# Learning a Binding Site on Initiation Factor IF-3, One Change at a Time

The target is translation initiation factor IF-3 from Malacoplasma, a protein that helps bacteria start protein synthesis on the small ribosomal subunit. The chain shown here may be only one domain of it.

Target sequence: MKNKFVLNEDIREKTLLVIDEKGNKLGTMSKDEALELAKQKDLDLVLFSSGDLPTAKIIDYGKFIYESKKKNKESKKNQVQVKNKEIKVKPVIGTHDLNVRVENAKKWLDSGYRIRFVVLAYGRIGTKTDQIFEVYEKFISLVGDKAIVQSPLKKASGVQYESFLIPNNKK

The site combines a greasy patch with a good deal of positive charge. Strand residues V46, F48 and I59 form much of the patch, with F5 from a loop and F64 and I65 from a helix. Lysines surround it: K4 and K25 in loops, K57 on a strand, K71 on the helix. L53 sits in a loop at one edge.

The binder is a minibinder of 65 residues folded as three helices. Helix 2 lies across the patch, with F35 at its center and Y34 facing the target's helix. Helix 3 covers F48 and L53.

Starting binder: SNNMTIKELKEELARLAEELKRKSDDEDHIPMVYFAFELLEDFGEDTDPQVIRDLIKQLEEMLAQ

The two are predicted to dock like this:
Amino acid sequence: MKNKFVLNEDIREKTLLVIDEKGNKLGTMSKDEALELAKQKDLDLVLFSSGDLPTAKIIDYGKFIYESKKKNKESKKNQVQVKNKEIKVKPVIGTHDLNVRVENAKKWLDSGYRIRFVVLAYGRIGTKTDQIFEVYEKFISLVGDKAIVQSPLKKASGVQYESFLIPNNKK
Amino acid sequence: SNNMTIKELKEELARLAEELKRKSDDEDHIPMVYFAFELLEDFGEDTDPQVIRDLIKQLEEMLAQ
């Protein structure tokens, strides 16, 4: 498979829409103007779309390639090693019981587990929908930065809502 | 579709990038995945929708490989 990026002088398009390293949209300019801007910042000009609007970003290409591969390796390591734990709650769970489940979730996330968080929606679903999402939001808030939401809360079966959380491995 | 909002276009781009990340068995596609994630932070309501549509098409073509 070929690398889809075309850099600097290898860019064939004469006119480019340019985004700078900070995300500012600099508008349409010539390739030569874009290259000079990148050179002034000691960065690269990277073509990322060659369709109807050829578009390039100014960025440190080597650093970006290295960091993206590193991030991906760390992400796949976590997926491959993921062991699952399940936490089931009712929407009207008491504060003490919810805190117990939060502390368990934190311990499991620290140990590399993925959490399947389940809200059991027995009875009249229409009258309990707000409570279902309320308990979920409270749980997420209490778990804090230890988790990344892999899948937001959604209906999984007739009476179950589920969300998946994975460890946040950022320092 | 051509009538998607910026928000809808960004959501589709994110979905495709996540799918490409899951399906990549080698590292050739990974830089484009993470580049798309970074660009999603750059794209806003003032972004020409065609820029996002072109990137979506590129990711769709990569997924078809």

Nobody has measured binding here; every structure and every effect described below is the output of a prediction model. Each trial alters the best design so far, and a change is kept only if the predicted binding improves.

## Trial 1: D42W

Could you say whether the binder attaches to the target better after D42W, near the end of helix 2? No, it is predicted to attach less well, so D42 stays.

D42 packs on the target's I19 and G23, forms a salt bridge with K57, and hydrogen-bonds to K25 through its backbone. W42 keeps the backbone bond and packs on K22 and G23, but it has no charge to offer K57. That lost pairing is a likely reason for the decline. The binder's K21 also loses its hydrogen bond to S75.

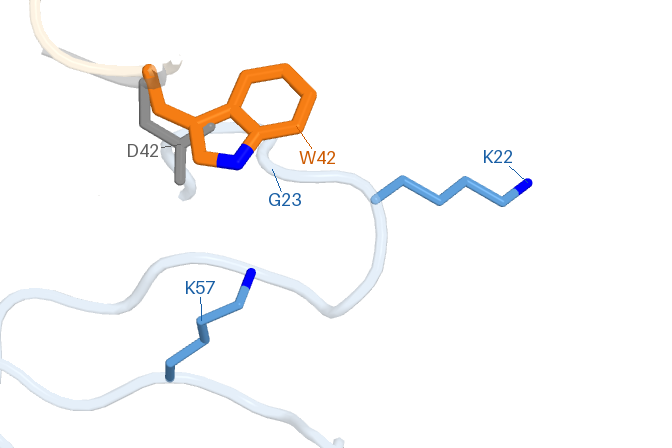
D42W, with the old binder laid onto the new pose: old side chain gray, new one orange, and target residues K22, G23 and K57 blue. The close-ups each come from a single predicted structure, whose polar contacts are dashed; the description keeps to bonds found in a majority of the models.

## Trial 2: E27Y and Y34E

In the computational model, do E27Y and Y34E, both on helix 2, tighten or loosen the complex with the target? They loosen it, and neither is kept.

E27 begins in a salt bridge with the target's K69, while Y27 finds no steady partner. Y34 packs on F64, S68, K71 and N72. E34 keeps F64 and S68 and gains a salt bridge with K71, but drops N72. The new charge pair apparently doesn't make up for what the two changes remove, though their shares can't be separated.

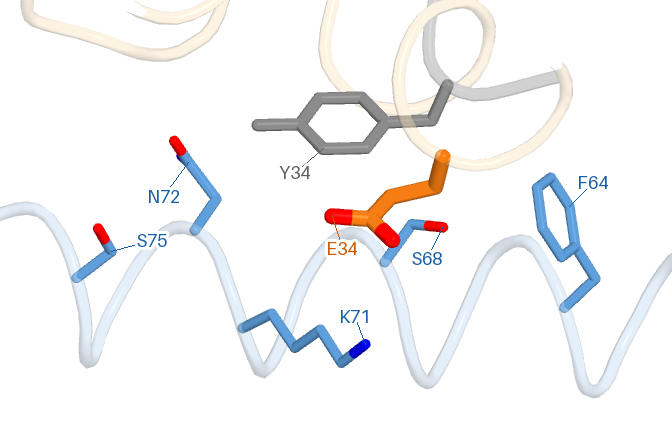
Y34E beside target residues F64, S68, K71, N72 and S75.

## Trial 3: D28N and D54N

True or false: the variant with D28N, early in helix 2, and D54N, on helix 3, binds the target less tightly than the best design so far? False; it is predicted to bind more tightly, and both changes are carried forward.

D28 packs on the target's M1, whereas N28 packs on K2. D54 only grazes the loop around D52, whereas N54 hydrogen-bonds to D52. Removing a negative charge that sits near another negative charge may well help at position 54. Still, the changes came together, so neither can claim the gain.

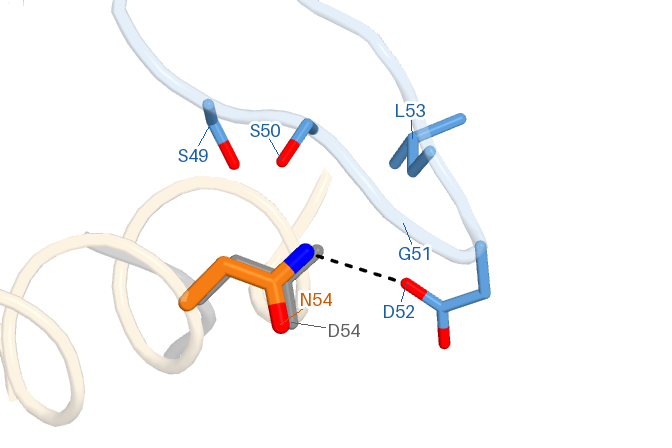
D54N beside target residues S49, S50, G51, D52 and L53.

## Trial 4: P31L

Does the binder attach to the target better once P31, near the start of helix 2, becomes leucine? Yes, much better by the model's reckoning, and P31L is carried forward.

P31 packs on the target's F5 and I65; L31 packs on K4 and I65. The effects spread further. L55 now packs on F48, Q58 hydrogen-bonds to F48's backbone, and N28 moves from K2 to K4, while D48 and V51 let go of L53. Leucine's larger greasy side chain probably suits this surface better, and here the change stands alone, so the gain belongs to it.

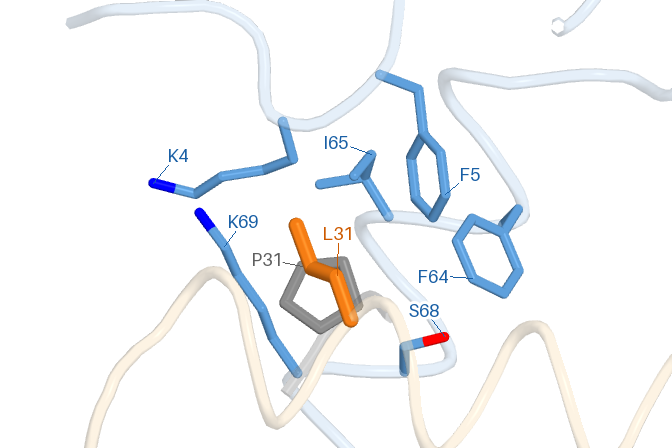
P31L beside target residues K4, F5, F64, I65, S68 and K69.

## Trial 5: N28Q, I30G and D46W

Do N28Q and I30G on helix 2, with D46W in the following loop, tighten or loosen the modelled complex? They loosen it severely, and all three are dropped.

Beforehand, N28 hydrogen-bonds to the target's K4, I30 packs on N72, and D46 forms a salt bridge with K25. Afterward the model can't place the binder reliably, so there are no new contacts to interpret. Glycine has no side chain to pack and tryptophan no charge to pair with K25; either loss could contribute, but the trial can't say how much.

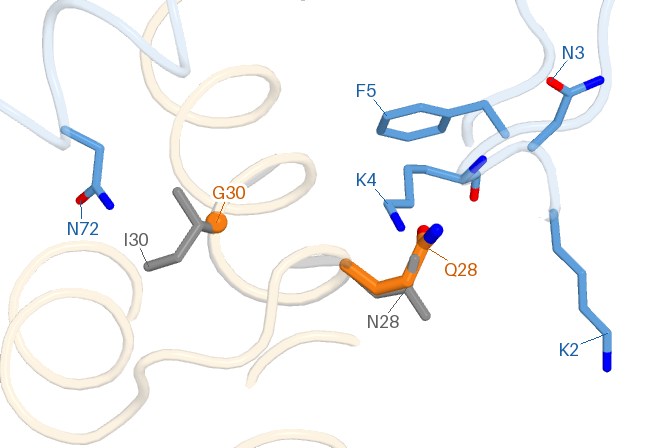
N28Q and I30G, with the variant laid onto the earlier design's pose, beside target residues K2, N3, K4, F5 and N72.

## Trial 6: S24Q, Y34D and F35Q

True or false: with S24Q in the loop before helix 2, and Y34D and F35Q on that helix, the binder holds the target less tightly than the best design so far? True; it is predicted to bind far less tightly, and the changes are set aside.

S24 makes only slight contact with K76. The other two matter more to the interface: Y34 packs on F64, S68, K71 and N72, and F35 packs on F5, V46, F48, K57 and F64. No dependable pose remains after the changes. Putting polar side chains where two aromatic ones met a greasy surface is the likely trouble.

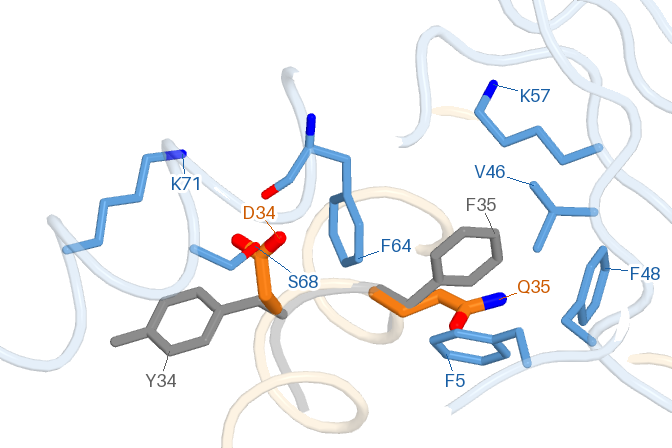
Y34D and F35Q, with the variant laid onto the earlier design's pose, beside target residues F5, V46, F48, K57, F64, S68 and K71.

## Trial 7: F37M

Does F37M, on helix 2, help the binder attach to the target better than before? No, the prediction is about the same, and F37 stays.

Neither F37 nor M37 makes a steady contact with the target. Swapping one greasy residue for another away from the interface would be expected to matter little.

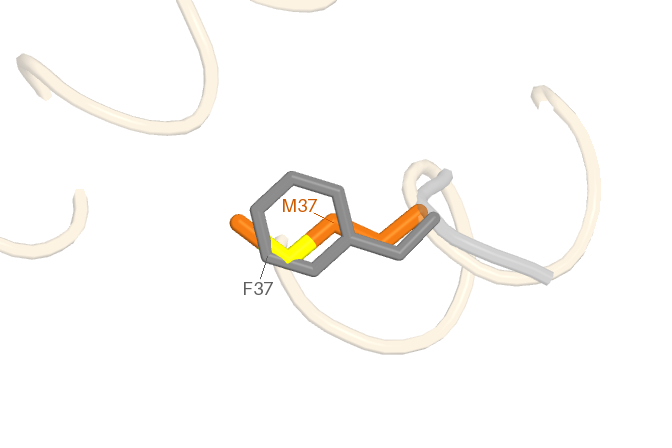
F37M on helix 2, where no target residue is close enough to be drawn.

## Trial 8: M32F

Does M32F, one position along from L31, tighten or loosen the complex in the model? Neither; predicted binding is essentially unchanged, and M32 stays for now.

Both side chains pack on the target's F5. Methionine and phenylalanine are both large and greasy, so either seems able to fill this role.

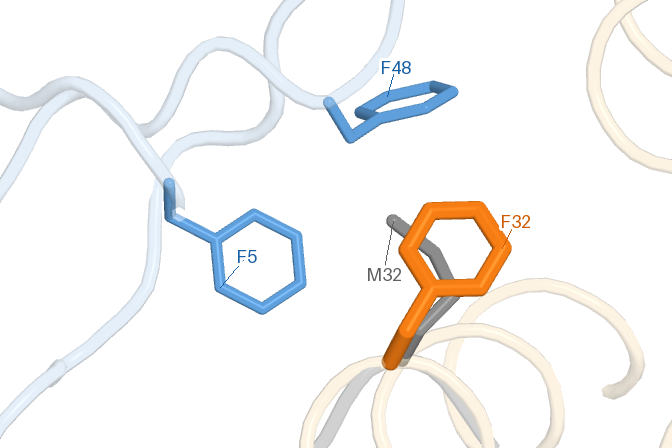
M32F beside target residues F5 and F48.

## Trial 9: M32F and F37M

True or false: the variant joining M32F and F37M binds the target less tightly than the best design so far? False; predicted binding is roughly equal, and neither change is kept.

F32 again packs on F5, and M37 again touches nothing steadily. Elsewhere, N28 shifts from K4 to N3, and K21 loses a backbone hydrogen bond to K76. The model seems to tolerate these small rearrangements.

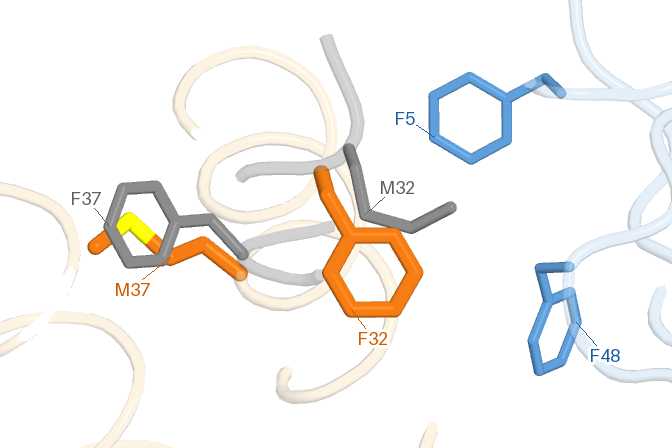
M32F and F37M, with target residues F5 and F48.

## Trial 10: E27M, L39E and F43L

With E27M and L39E on helix 2 and F43L in the loop after it, does the binder attach better than before? No, it is predicted to attach far less well, and the best design so far is unchanged.

E27 has no steady contact by this stage, and F43 only grazes I19 and K25. L39, by contrast, packs on the target's F48 and K57. The altered binder has no trustworthy pose. A charged glutamate in place of a greasy leucine beside F48 is a plausible cause, though the three changes weren't tested apart.

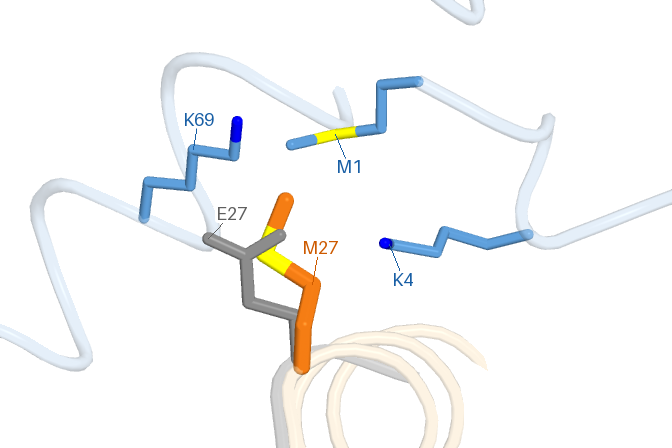
E27M, with the variant laid onto the earlier design's pose, beside target residues M1, K4 and K69.

## Trial 11: L16A, M32F and N54D

Do L16A on helix 1, M32F on helix 2 and N54D on helix 3 tighten or loosen the complex, according to the model? They loosen it, and none is kept.

L16 doesn't steadily touch the target before or after, and F32 packs on F5 as M32 did. D54 makes only faint contact with S49 and S50. D48 regains L53, but N28 loses K4, Q50 loses L53, and K21 loses its backbone bond to K76. M32F was neutral alone, so suspicion falls on L16A, N54D or the pair; the contacts don't decide between them.

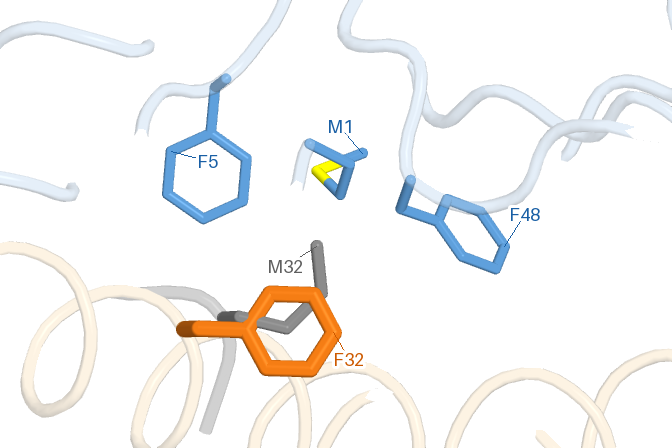
M32F beside target residues M1, F5 and F48.

## Trial 12: M32F, E38M and M62K

True or false: with M32F and E38M on helix 2 and M62K on helix 3, the binder grips the target less tightly than the best design so far? False; it is predicted to bind more tightly, and all three changes are carried forward.

F32 still packs on F5, and position 62 has no steady contact either way. The visible shift is at position 38: E38 packs on F64, while M38 packs on K57 and I59. Methionine's greasy side chain probably suits I59 better than a charged one. That makes E38M the leading candidate, not a proven cause, since it wasn't tried alone.

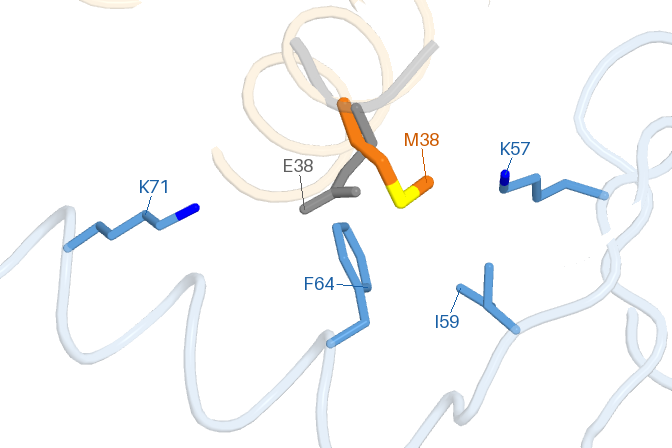
E38M beside target residues K57, I59, F64 and K71.

## Trial 13: K21V, F35L and Q50D

Would K21V on helix 1, F35L on helix 2 and Q50D on helix 3 make the binder attach better? No, it is predicted to attach less well, and the three are dropped.

F35 now packs on F5, V46, F48, K57, I59 and F64. L35 holds only F5, F48 and F64. V21 swaps K21's bond to S75 for a backbone bond to K76, D50 merely brushes L53, and M38 loses I59, although Q58 gains a hydrogen bond to S49. Leucine's smaller side chain may fill the central patch less fully, but the loss is shared among three changes.

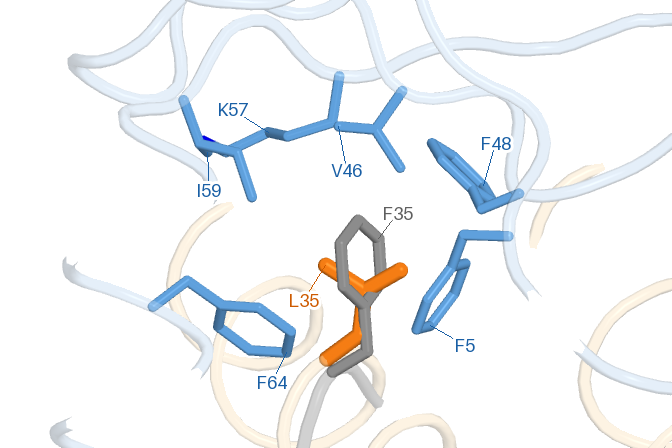
F35L beside target residues F5, V46, F48, K57, I59 and F64.

## Trial 14: F35W, V51Q and K62R

Do F35W on helix 2, with V51Q and K62R on helix 3, tighten or loosen the modelled complex? They loosen it greatly, and none is kept.

W35 packs on every target residue that F35 did. V51 packs on F48 and T55, whereas Q51 packs on L17 instead. R62 brushes N3, and new hydrogen bonds join N54 to S49 and Q65 to N3. Placing a polar side chain where valine met F48 may be costly, but the contacts don't account for so large a drop.

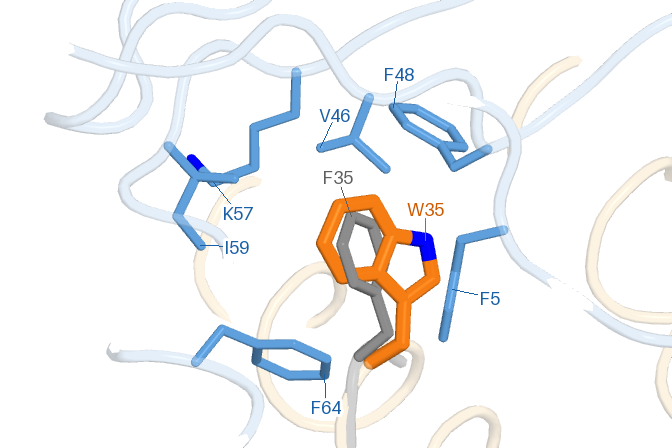
F35W beside target residues F5, V46, F48, K57, I59 and F64.

## Trial 15: N54Q

True or false: the N54Q variant, changed on helix 3, binds the target less tightly than the best design so far? False; predicted binding is roughly equal, and N54 stays.

N54 now touches S49 and L53 only lightly. Q54 packs on both, and its side chain hydrogen-bonds to the backbone of D52 and L53, while Q58 gains a bond to S49. Why these additions bring no predicted benefit isn't clear from the contacts.

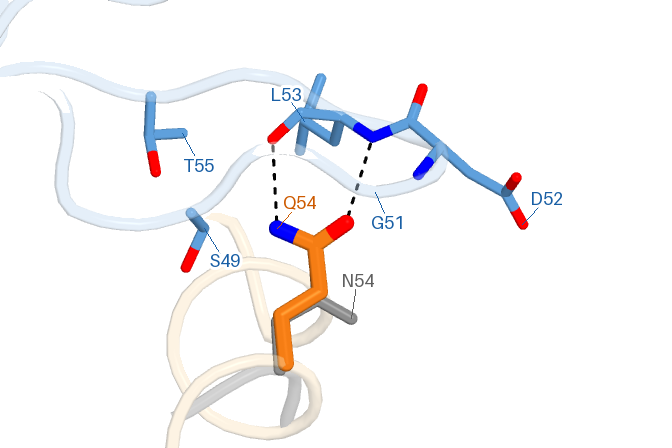
N54Q beside target residues S49, G51, D52, L53 and T55.

## Trial 16: Y34Q, F43Y and N54S

After Y34Q on helix 2, F43Y in the next loop and N54S on helix 3, does the binder attach better than before? No, it is predicted to attach far less well, and all three are rejected.

Y34 packs on F64, S68, K71 and N72; Q34 keeps only S68, with a hydrogen bond. Y43 does pack on I19, and S54 does bond to S49, but K21 loses S75 and Q50 loses L53. Losing the aromatic ring at position 34 is the likeliest explanation, though not an isolated one.

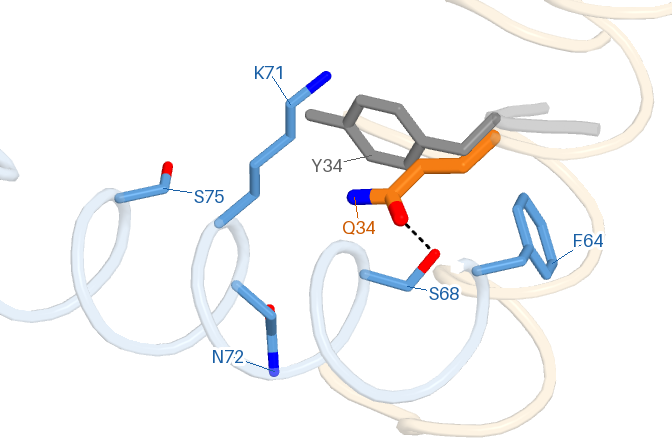
Y34Q beside target residues F64, S68, K71, N72 and S75.

## Trial 17: E27M and V51T

In the model, do E27M on helix 2 and V51T on helix 3 tighten or loosen the complex with the target? They loosen it drastically, and neither is kept.

V51 normally packs on F48 and T55. T51 instead packs on I125 and hydrogen-bonds to G126's backbone, while M27 grazes I140. Those residues lie outside the original site, so the binder has been modelled somewhere else on the target. Threonine is more polar than valine, which may weaken the hold on F48, but E27M can't be ruled out.

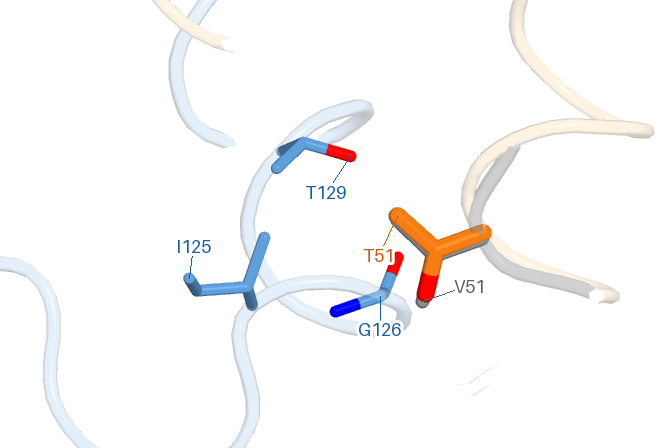
V51T, with the old binder laid onto the new pose, beside target residues I125, G126 and T129.

## Trial 18: V51K and Q58R

True or false: with V51K and Q58R, both on helix 3, the binder holds the target less tightly than the best design so far? True; it is predicted to bind far less tightly, and the pair is discarded.

V51 packs on F48 and T55, and Q58's side chain hydrogen-bonds to F48's backbone. With both changed, no convincing pose is left. Each change adds positive charge against a site already rich in lysine, which probably works against binding.

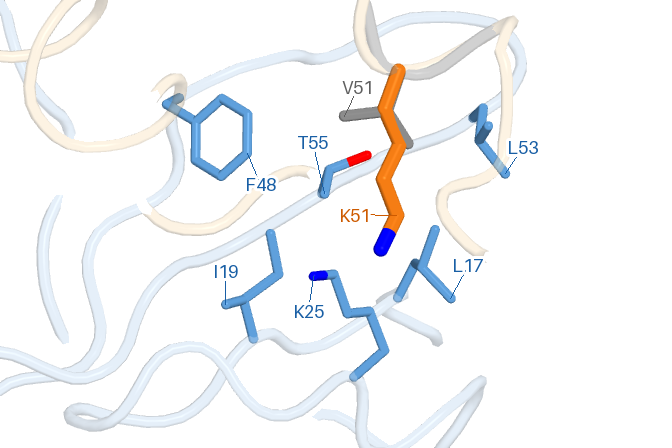
V51K, with the variant laid onto the earlier design's pose, beside target residues L17, I19, K25, F48, L53 and T55.

## Trial 19: F35Y and G44S

Does the binder attach better with F35Y on helix 2 and G44S in the loop after it? No, it is predicted to attach far less well, and neither change is kept.

Y35 keeps F5, V46, F48, K57 and F64, loses I59, and hydrogen-bonds to V46's backbone. S44 bonds to K25, V51 picks up L53, and N54 bonds to S49. On contacts alone this looks healthy, so they don't explain the fall. Tyrosine's added polar group in a greasy patch is one possible cost.

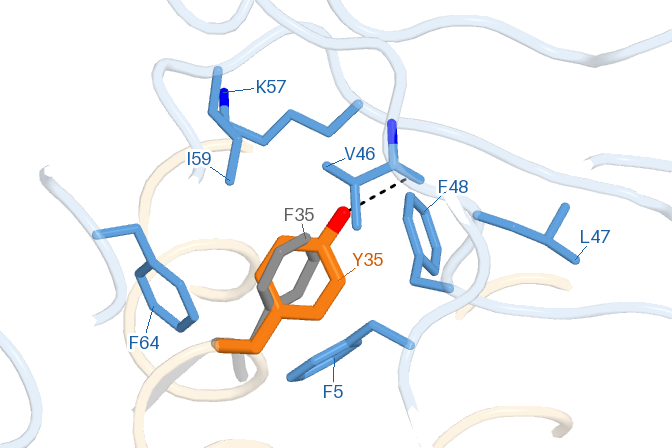
F35Y beside target residues F5, V46, L47, F48, K57, I59 and F64.

## The best design overall

The best design is the one reached in trial 12. It carries D28N, P31L, M32F, E38M, D54N and M62K, and is predicted to bind far better than the starting binder.

Final binder: SNNMTIKELKEELARLAEELKRKSDDENHILFVYFAFMLLEDFGEDTDPQVIRNLIKQLEEKLAQ

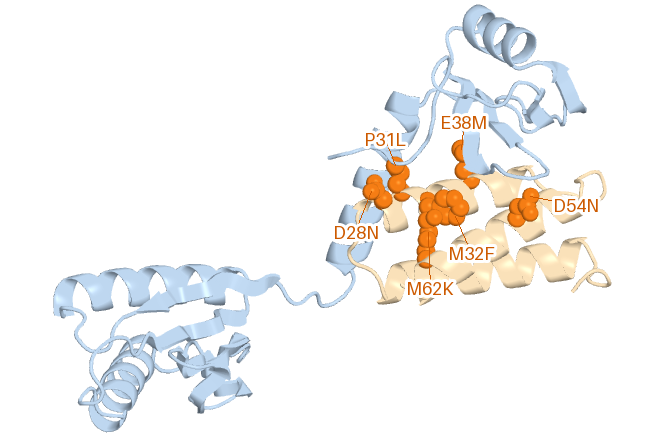
The whole final complex, with the target pale blue, the binder pale orange, and the side chains that differ from the start shown as orange spheres.

## What this target wants from a binder

The predictions favor a greasy face on helix 2. Position 35 is its center, and phenylalanine is the best choice seen: leucine, tryptophan, tyrosine and glutamine all came with losses, though always alongside other changes. Position 34 favors tyrosine against F64 and the target's helix; glutamate, aspartate and glutamine fared worse, again in company.

Leucine at position 31 has the clearest support, because it was tested alone. Position 32 accepts methionine or phenylalanine against F5. Methionine at 38 and leucine at 39 suit the patch around F48, K57 and I59, with less certainty about each one's share.

At the lysine-rich edge, the predictions favor acids: D42 facing K57, which the single change to tryptophan supports, and D46 facing K25, which rests on a mixed trial.

On helix 3, valine at 51 looks valuable beside F48, since glutamine, threonine and lysine all appeared in much weaker variants. Position 54, near D52, does equally well with asparagine or glutamine, while aspartate is doubtful.

What to avoid, then, is polar or charged side chains against the greasy center, extra positive charge near the lysines, and trust in contacts alone. Several variants gained hydrogen bonds and were still predicted to bind no better, or much worse.